Substitutions in a minibinder against a bacterial pyrophosphokinase

The target is 2-amino-4-hydroxy-6-hydroxymethyldihydropteridine pyrophosphokinase from a Saprospirales bacterium: MRPKTKLPKETVFLGLGSNLGNREDHLINAIDALNGDEIQIKAHSSVFETEAWGDENLKPFLNMVIQIETTLPPLQLLQRVESIERQLGRKSGKGMFQNRNIDIDILLFGKHIVDLENLKIPHRGLPVRSFVLEPLNELAPDLIHPVSGKTIRQLLRECPDDSRVIKRETPLNIPGAGS

The starting design is a 71-residue minibinder: MKKKDGIWFWLDENKIYIYASDKYVEKAAELLGLEPEEDGDFYLFIYEIDNSKSEKEQKNLVLKFLKEIKK

Structure prediction before any mutation:
């Protein structure tokens, strides 16, 4: 798969989640690993504590959304994200191989619409998951979803997910990102 | 690394860029009235948009293409 590699800078929103180990450190380490020459962290939401979607036996997540700028095409960004997830998820190496310490989802990528077998942008969970919409609404309430044409604020209002989502008052200590 | 089936769109400067996998290339060519160009594992189409169309109209056209090609 080789789309053209020289795209203009795009604004991208990533969802980060962790429900295993030191959840805050995993979020911080993911942001640190993302930041570099090809990906610049522009903003981040507060951290929200949420119930796990779809399975009441899962431990609670910490979730947040970050806004980045990148020149990477969508599939190269996906490869970068997957590499970071593997790096951070393999820390223990002891029978914990099935679980990941961090999930990084590509939520929105400028006005791109990607419908590939292993990559959907806009992310299909975005309009129906409170743990995505709450932090995204904090960053970009007036952003227009490129498929539905609705603002993030409207999507949150209409979201069918009534799961409890609680904003954490203590901010993450993200070096160099500003908050 | 396995081939990826699907369609990818984006808009840039009144053009819709469409990458179609083998599965969709014939439907895309027929719908768009364009000749595909191979680009790696995908076929590229560049569809010119009339510059009088609003951003909303351009978006609606992309969504229409996605729906019709995947039919």
């Amino acid at each position: 798969m080789r789309p053209k590699t020289k795209l203009p800078k795009e604004t991208v929103f990533l969802g980060l989640g962790s429900n295993l180990g030191n959840r805050e450190d995993h979020l911080i380490n993911a942001i640190d690993a993302l930041n570099g020459d090809e990906i610049q962290i522009k903003a981040h939401s507060s951290v929200f504590e949420t119930e796990a979607w779809g399975d009441e036996n899962l431990k609670p997540f910490l979730n947040m959304v970050i806004q980045i700028e990148t020149t990477l095409p969508p599939l190269q960004l996906l490869q970068r994200v997957e590499s970071i997830e593997r790096q951070l998820g393999r820390k223990s190496g002891k029978g914990m191989f099935q679980n990941r310490n961090i999930d990084i989802d590509i939520l929105l990528f400028g006005k791109h619409i990607v419908d590939l077998e292993n990559l959907k942008i806009p992310h299909r969970g975005l309009p129906v998951r409170s743990f995505v919409l709450e932090p995204l609404n904090e960053l970009a309430p007036d952003l227009i979803h490129p498929v539905s044409g609705k603002t993030i604020r409207q999507l949150l209002r209409e979201c069918p997910d009534d799961s409890r989502v609680i904003k954490r008052e203590t901010p993450l200590n993200i070096p160099g990102a500003g908050s | 690394m396995k081939k990826k089936d699907g369609i990818w769109f984006w808009l840039d400067e009144n053009k819709i860029y469409i990458y179609a996998s083998d599965k969709y290339v014939e439907k895309a060519a027929e719908l768009l009235g364009l000749e595909p160009e191979e680009d790696g594992d995908f076929y590229l189409f560049i569809y010119e948009i009339d510059n009088s169309k609003s951003e909303k109209e351009q978006k609606n056209l992309v969504l229409k293409f996605l729906k019709e090609i995947k039919k």

The site is built around a target strand running from Ile113 to Leu116, flanked by the target's N-terminal tail and a loop carrying Pro146 and Val147. The binder lays its first strand alongside, with backbone hydrogen bonds from its Asp5, Ile7 and Phe9 to target Glu117, Asp115 and Ile113, respectively. Binder Trp8 and Trp10 lie against target His112 and the tail. The binder's second helix covers the Pro146 loop and makes salt bridges from its Glu55 to target Lys111 and from its Lys70 to target Asp115.

Every structure and outcome here is computed, and none rests on a binding measurement. Each trial starts from the best design so far, and all substitutions are in the binder.

1. With leucine 63 changed to alanine, predicted binding to the target is impaired. Leu63 sits on the second helix and rests against target Val147, a simple meeting of two aliphatic side chains. The alanine variant cannot be placed on the target with confidence, so there are no new contacts to read. A methyl group is probably too short to reach the valine, and it may also support the helix less well. Leucine stays.

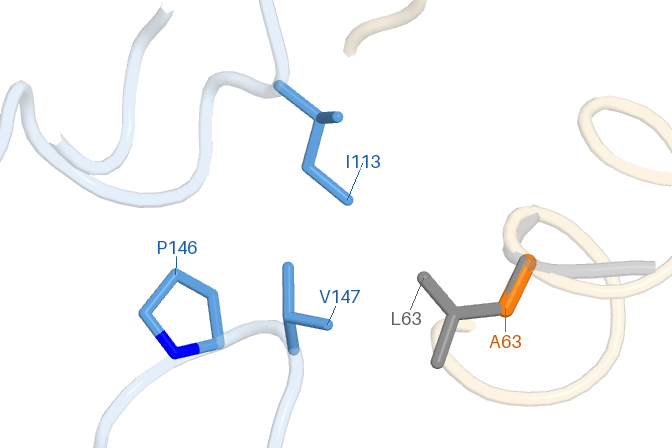
Leucine 63 to alanine, laid onto the earlier design's pose near target Ile113, Pro146 and Val147, with the old side chain gray, the new one orange and the target's residues blue. In every panel, a dashed line is a polar contact in that particular model; the text counts only contacts that most of the models share.

2. Next is glycine 40 to glutamate. This binder is predicted to bind about as strongly as the best design so far. Gly40 lies in a loop and only grazes target Arg2. One might expect a glutamate to pair with that arginine, but it finds no lasting partner, and binder Tyr19 loses its contact with target Pro3. The position seems peripheral enough to tolerate a charge without profiting from it. The substitution is not kept.

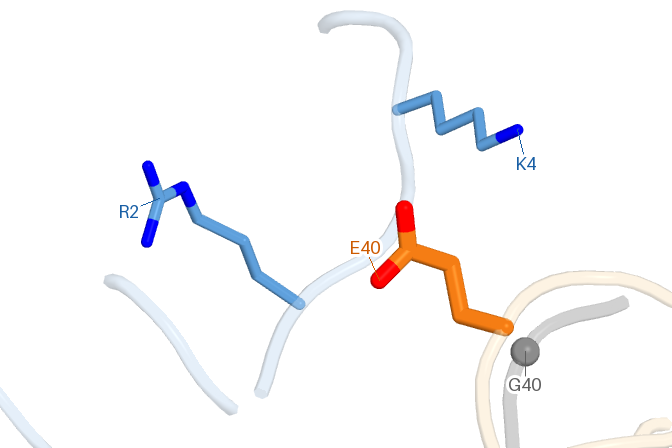
Glycine 40 to glutamate, with target Arg2 and Lys4.

3. All told, the isoleucine 7 to serine variant is expected to bind the target more weakly. Ile7 is in the first strand and hydrogen-bonds through its backbone to target Asp115. Serine has the same backbone groups, yet the variant has no reliable placement. The side chain therefore seems to matter indirectly: a branched, hydrophobic residue favors strand geometry and may anchor this strand to the rest of the binder. Isoleucine is retained.

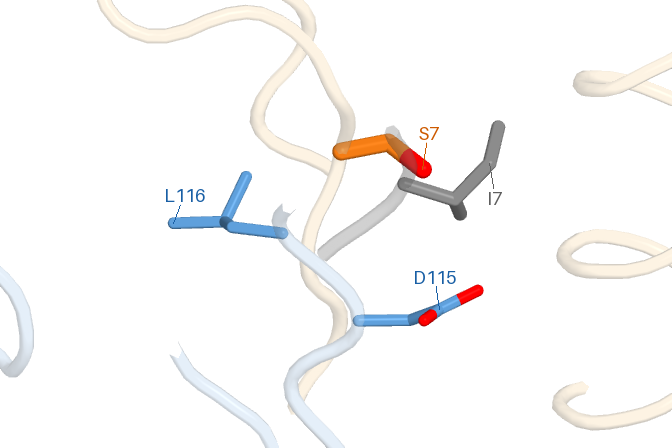
Isoleucine 7 to serine, with target Asp115 and Leu116.

4. With isoleucine 7 changed to lysine, modelled binding is impaired. A positive charge near target Asp115 looks reasonable on paper, but the position of this variant on the target is also uncertain. A small polar residue and a long charged one have now both done worse here, which suggests that the backbone bond to Asp115 depends on the hydrophobic, strand-forming character of isoleucine. The design is left unchanged.

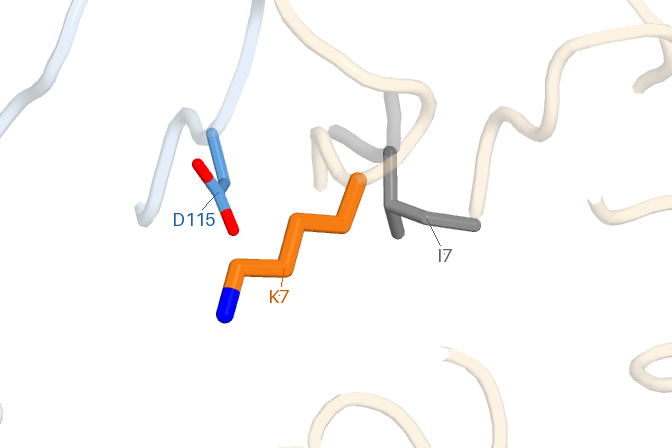
Isoleucine 7 to lysine, laid onto the earlier design's pose beside target Asp115.

5. This trial combines phenylalanine 42 to valine with leucine 63 to glutamine. The binder is predicted to bind more weakly than the best design so far. Phe42, on the fourth strand, lies against target Leu116, while Leu63 meets target Val147. Valine shortens one hydrophobic contact and glutamine makes the other polar, and no trustworthy arrangement of the complex emerges. The result agrees with trial 1 in suggesting a need for a sizeable nonpolar residue at 63, but the two effects cannot be separated. Neither substitution is kept.

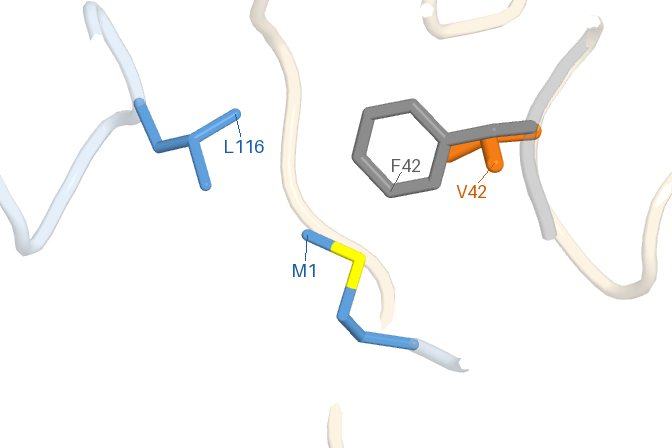
Phenylalanine 42 to valine, laid onto the earlier design's pose near target Met1 and Leu116.

6. The phenylalanine 9 to valine variant is predicted to bind the target far more strongly. Residue 9 belongs to the paired strand, and its backbone hydrogen bond to target Ile113 is present before and after. The differences lie elsewhere: binder Leu66 now rests against Ile113, and binder Asp41 loses its contact with target Met1. Valine is well suited to strands, and removing the ring plausibly lets the second helix settle closer to the target. This becomes the best design so far.

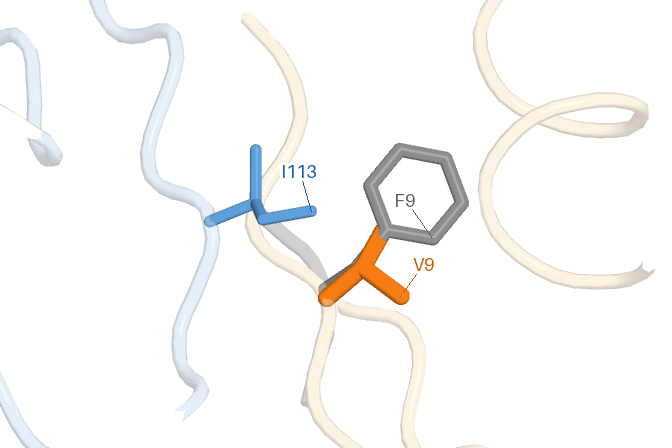
Phenylalanine 9 to valine, with target Ile113.

7. With lysine 59 changed to arginine, predicted binding is improved. Lys59, on the second helix, makes only light contact with target Pro146 and Gly149. The arginine comes close to target Lys111, a charge of the same sign, and binder Lys4 loses its contact with target Leu75. Neither change looks favorable, so these contacts do not explain the gain. Arg59 is carried forward alongside Val9.

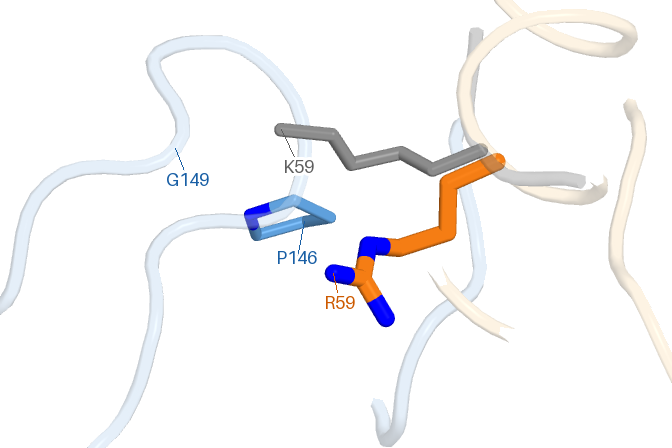
Lysine 59 to arginine, with target Pro146 and Gly149.

8. Next is tryptophan 10 to phenylalanine. This binder is expected to bind about as strongly as the best design so far. Trp10, in the first strand, lies against target Leu7 and His112, and phenylalanine keeps both contacts. A single aromatic ring appears sufficient to cover this patch, with little need for the extra bulk or the NH of the indole. With no clear gain, the substitution is not adopted in this trial.

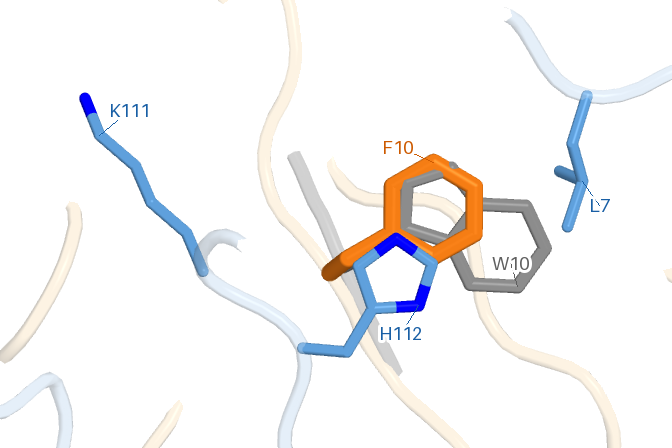
Tryptophan 10 to phenylalanine, with target Leu7, Lys111 and His112.

9. Taken together, glycine 6 to tryptophan and aspartate 39 to isoleucine give a variant predicted to bind much more weakly. Gly6, in the first strand, brushes target Asp115 and Leu116. Asp39, on the third strand, holds the target's tail, lying against Pro3 and hydrogen-bonding to Thr5 and the backbone of Lys4. The variant cannot be docked with confidence. Tryptophan may crowd the strand pairing, and isoleucine cannot make the side-chain hydrogen bonds of aspartate. Either could account for the loss, and both are dropped.

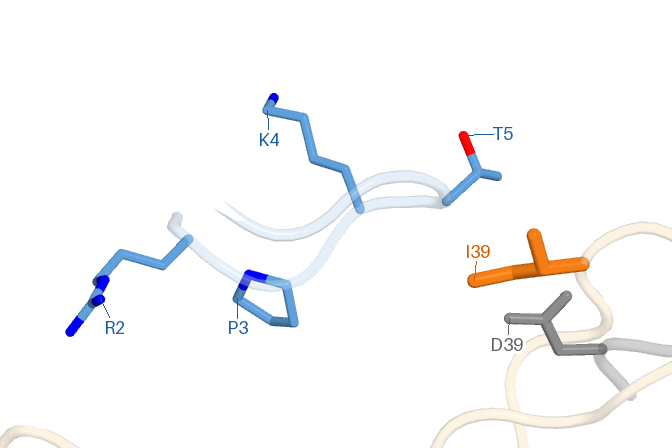
Aspartate 39 to isoleucine, with target Arg2, Pro3, Lys4 and Thr5.

10. With tyrosine 19 changed to glutamate, modelled binding is essentially preserved. Tyr19, on the second strand, sets its ring against target Pro3. Glutamate gives that up and makes only a glancing contact with target Thr5. Aromatic rings often pair well with proline, but this pairing seems to contribute little, perhaps because binder Trp8 also covers Pro3. Tyrosine stays, since nothing is gained.

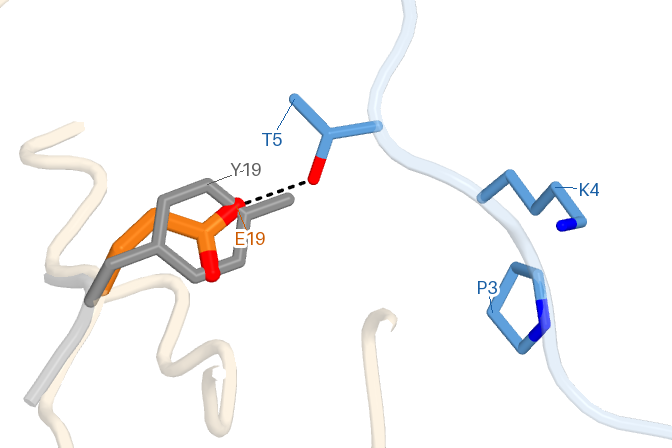
Tyrosine 19 to glutamate, with target Pro3, Lys4 and Thr5.

11. Next is aspartate 12 to tyrosine. This binder is predicted to bind more strongly than the best design so far. Asp12, far along the first strand, has no consistent contact with the target, whereas tyrosine reaches target Pro8. A flat aromatic face suits the nonpolar proline ring, and the likely benefit is that the interface now extends further along the target's tail. Tyr12 joins Val9 and Arg59.

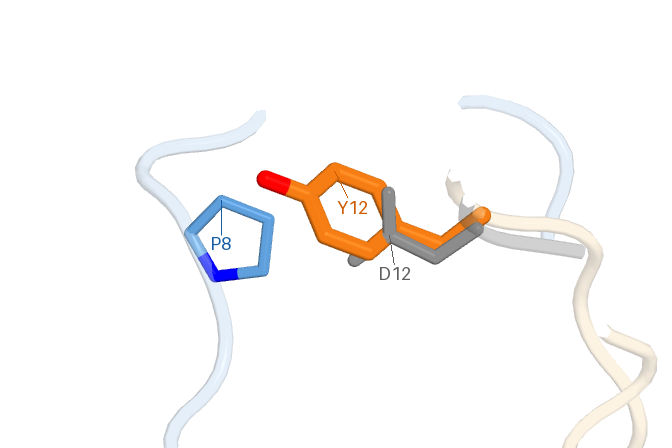
Aspartate 12 to tyrosine, with target Pro8.

12. All told, the variant with tryptophan 8 to valine and tyrosine 19 to isoleucine is expected to bind far more weakly. Trp8 is central to the interface, contacting target Pro3, Leu7, Pro74, His112 and Val114 and hydrogen-bonding to His112. Valine reaches only target Val114 and Leu116. Ile19 loses the tyrosine's contact with target Pro3 and its hydrogen bond to the backbone of target Lys4, and binder Phe42 comes away from Leu116. Since Tyr19 was replaceable in trial 10, the missing indole is the likelier cause, although Val8 is not tested alone. Neither substitution is kept.

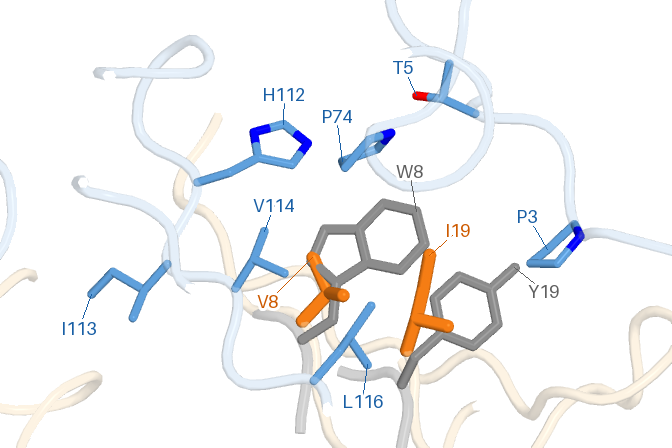
Tryptophan 8 to valine and tyrosine 19 to isoleucine, with target Pro3, Thr5, Pro74, His112, Ile113, Val114 and Leu116.

13. With glycine 6 changed to lysine, predicted binding is severely impaired. The glycine only skims target Asp115 and Leu116, yet the lysine variant has no dependable placement, despite the acidic target residues nearby. Both variants with a large side chain here have fared badly, and this one isolates the position. Probably there is little room where the strands meet, or the backbone needs a conformation that glycine adopts most easily. Glycine is retained.

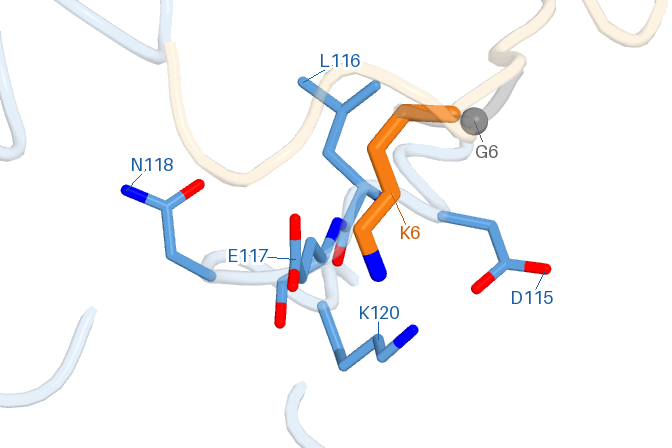
Glycine 6 to lysine, laid onto the earlier design's pose near target Asp115, Leu116, Glu117, Asn118 and Lys120.

14. Next is leucine 44 to valine. This binder is modelled as binding about as strongly as the best design so far. Leu44, on the fourth strand, has a marginal contact with target Thr5, which the shorter valine does not maintain. Binder Trp10 picks up a contact with target Pro8 and hydrogen bonds to target Glu10 and His112, but these bring no net advantage. Position 44 appears to lie at the fringe of the site, and leucine stays.

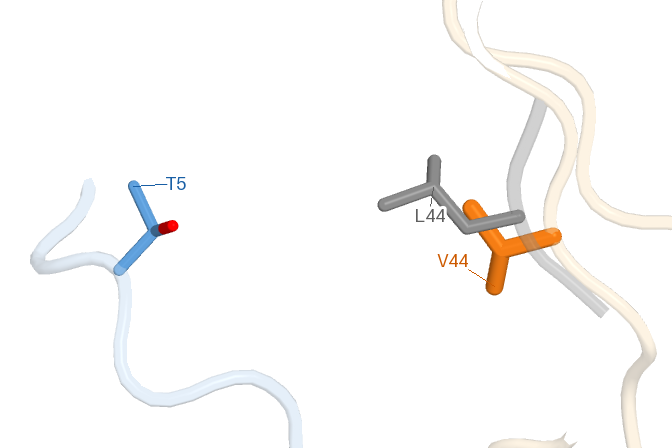
Leucine 44 to valine, with target Thr5.

15. Taken together, lysine 4 to proline and tryptophan 10 to phenylalanine give a variant predicted to bind more strongly. Lys4, in the loop before the first strand, rests against target Leu75 in the best design so far, and proline only brushes target Leu75 and Leu116. Phe10 keeps the contacts with target Leu7 and His112, while binder Asp39 gains contact with target Thr5, including hydrogen bonds to its side chain and backbone. Phe10 alone was neutral in trial 8, so proline may help by stiffening the entry to the strand. That was a different background, however, and the gain can be assigned only to the pair. Both are kept.

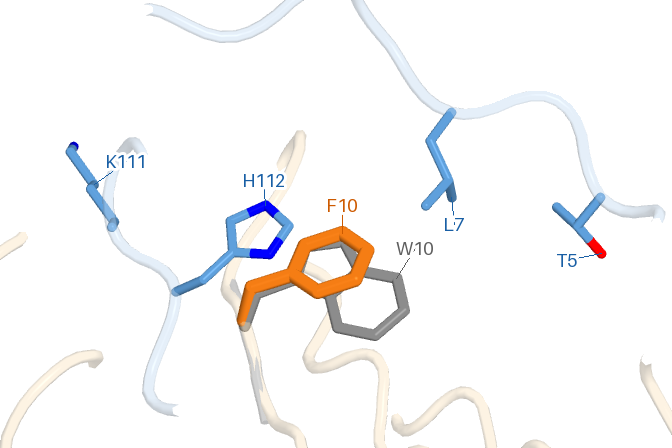
Tryptophan 10 to phenylalanine, with target Thr5, Leu7, Lys111 and His112.

The best design overall comes from trial 15 and carries Pro4, Val9, Phe10, Tyr12 and Arg59. Its interface is modelled with confidence, and it is predicted to bind far more strongly than the starting design.

Its sequence is: MKKPDGIWVFLYENKIYIYASDKYVEKAAELLGLEPEEDGDFYLFIYEIDNSKSEKEQRNLVLKFLKEIKK

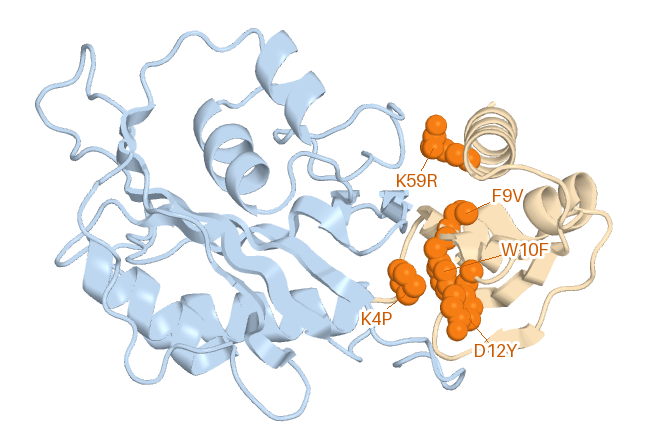
The whole final complex, with the target pale blue, the binder pale orange and the side chains that differ from the start shown as orange spheres.

For this target, the predictions favor a binder strand paired through its backbone with target Ile113, Asp115 and Glu117. That strand does best with glycine at 6, the branched hydrophobic residues isoleucine at 7 and valine at 9, and a large aromatic at 8, where tryptophan spans the target's tail, Pro74, His112 and Val114. Either aromatic tried at 10 covers target Leu7 and His112, tyrosine at 12 reaches target Pro8, and proline at 4 is favored in combination with Phe10.

Around the strand, the favored design sets binder Leu63 against target Val147, Leu66 against Ile113, and Phe42 against Leu75 and Leu116. Its Arg59 lies against target Pro146 and Gly149, its Asp39 hydrogen-bonds to the target's tail, and its Glu55 and Lys70 keep their salt bridges, which no trial tests. Binder positions 19, 40 and 44 tolerate the single substitutions tried. The predictions argue against bulk at 6, polar or charged residues at 7, and a small side chain at 63. Less directly, from paired substitutions, they also caution against shrinking Trp8 or Phe42, making 63 polar, or removing the hydrogen-bonding side chain at 39.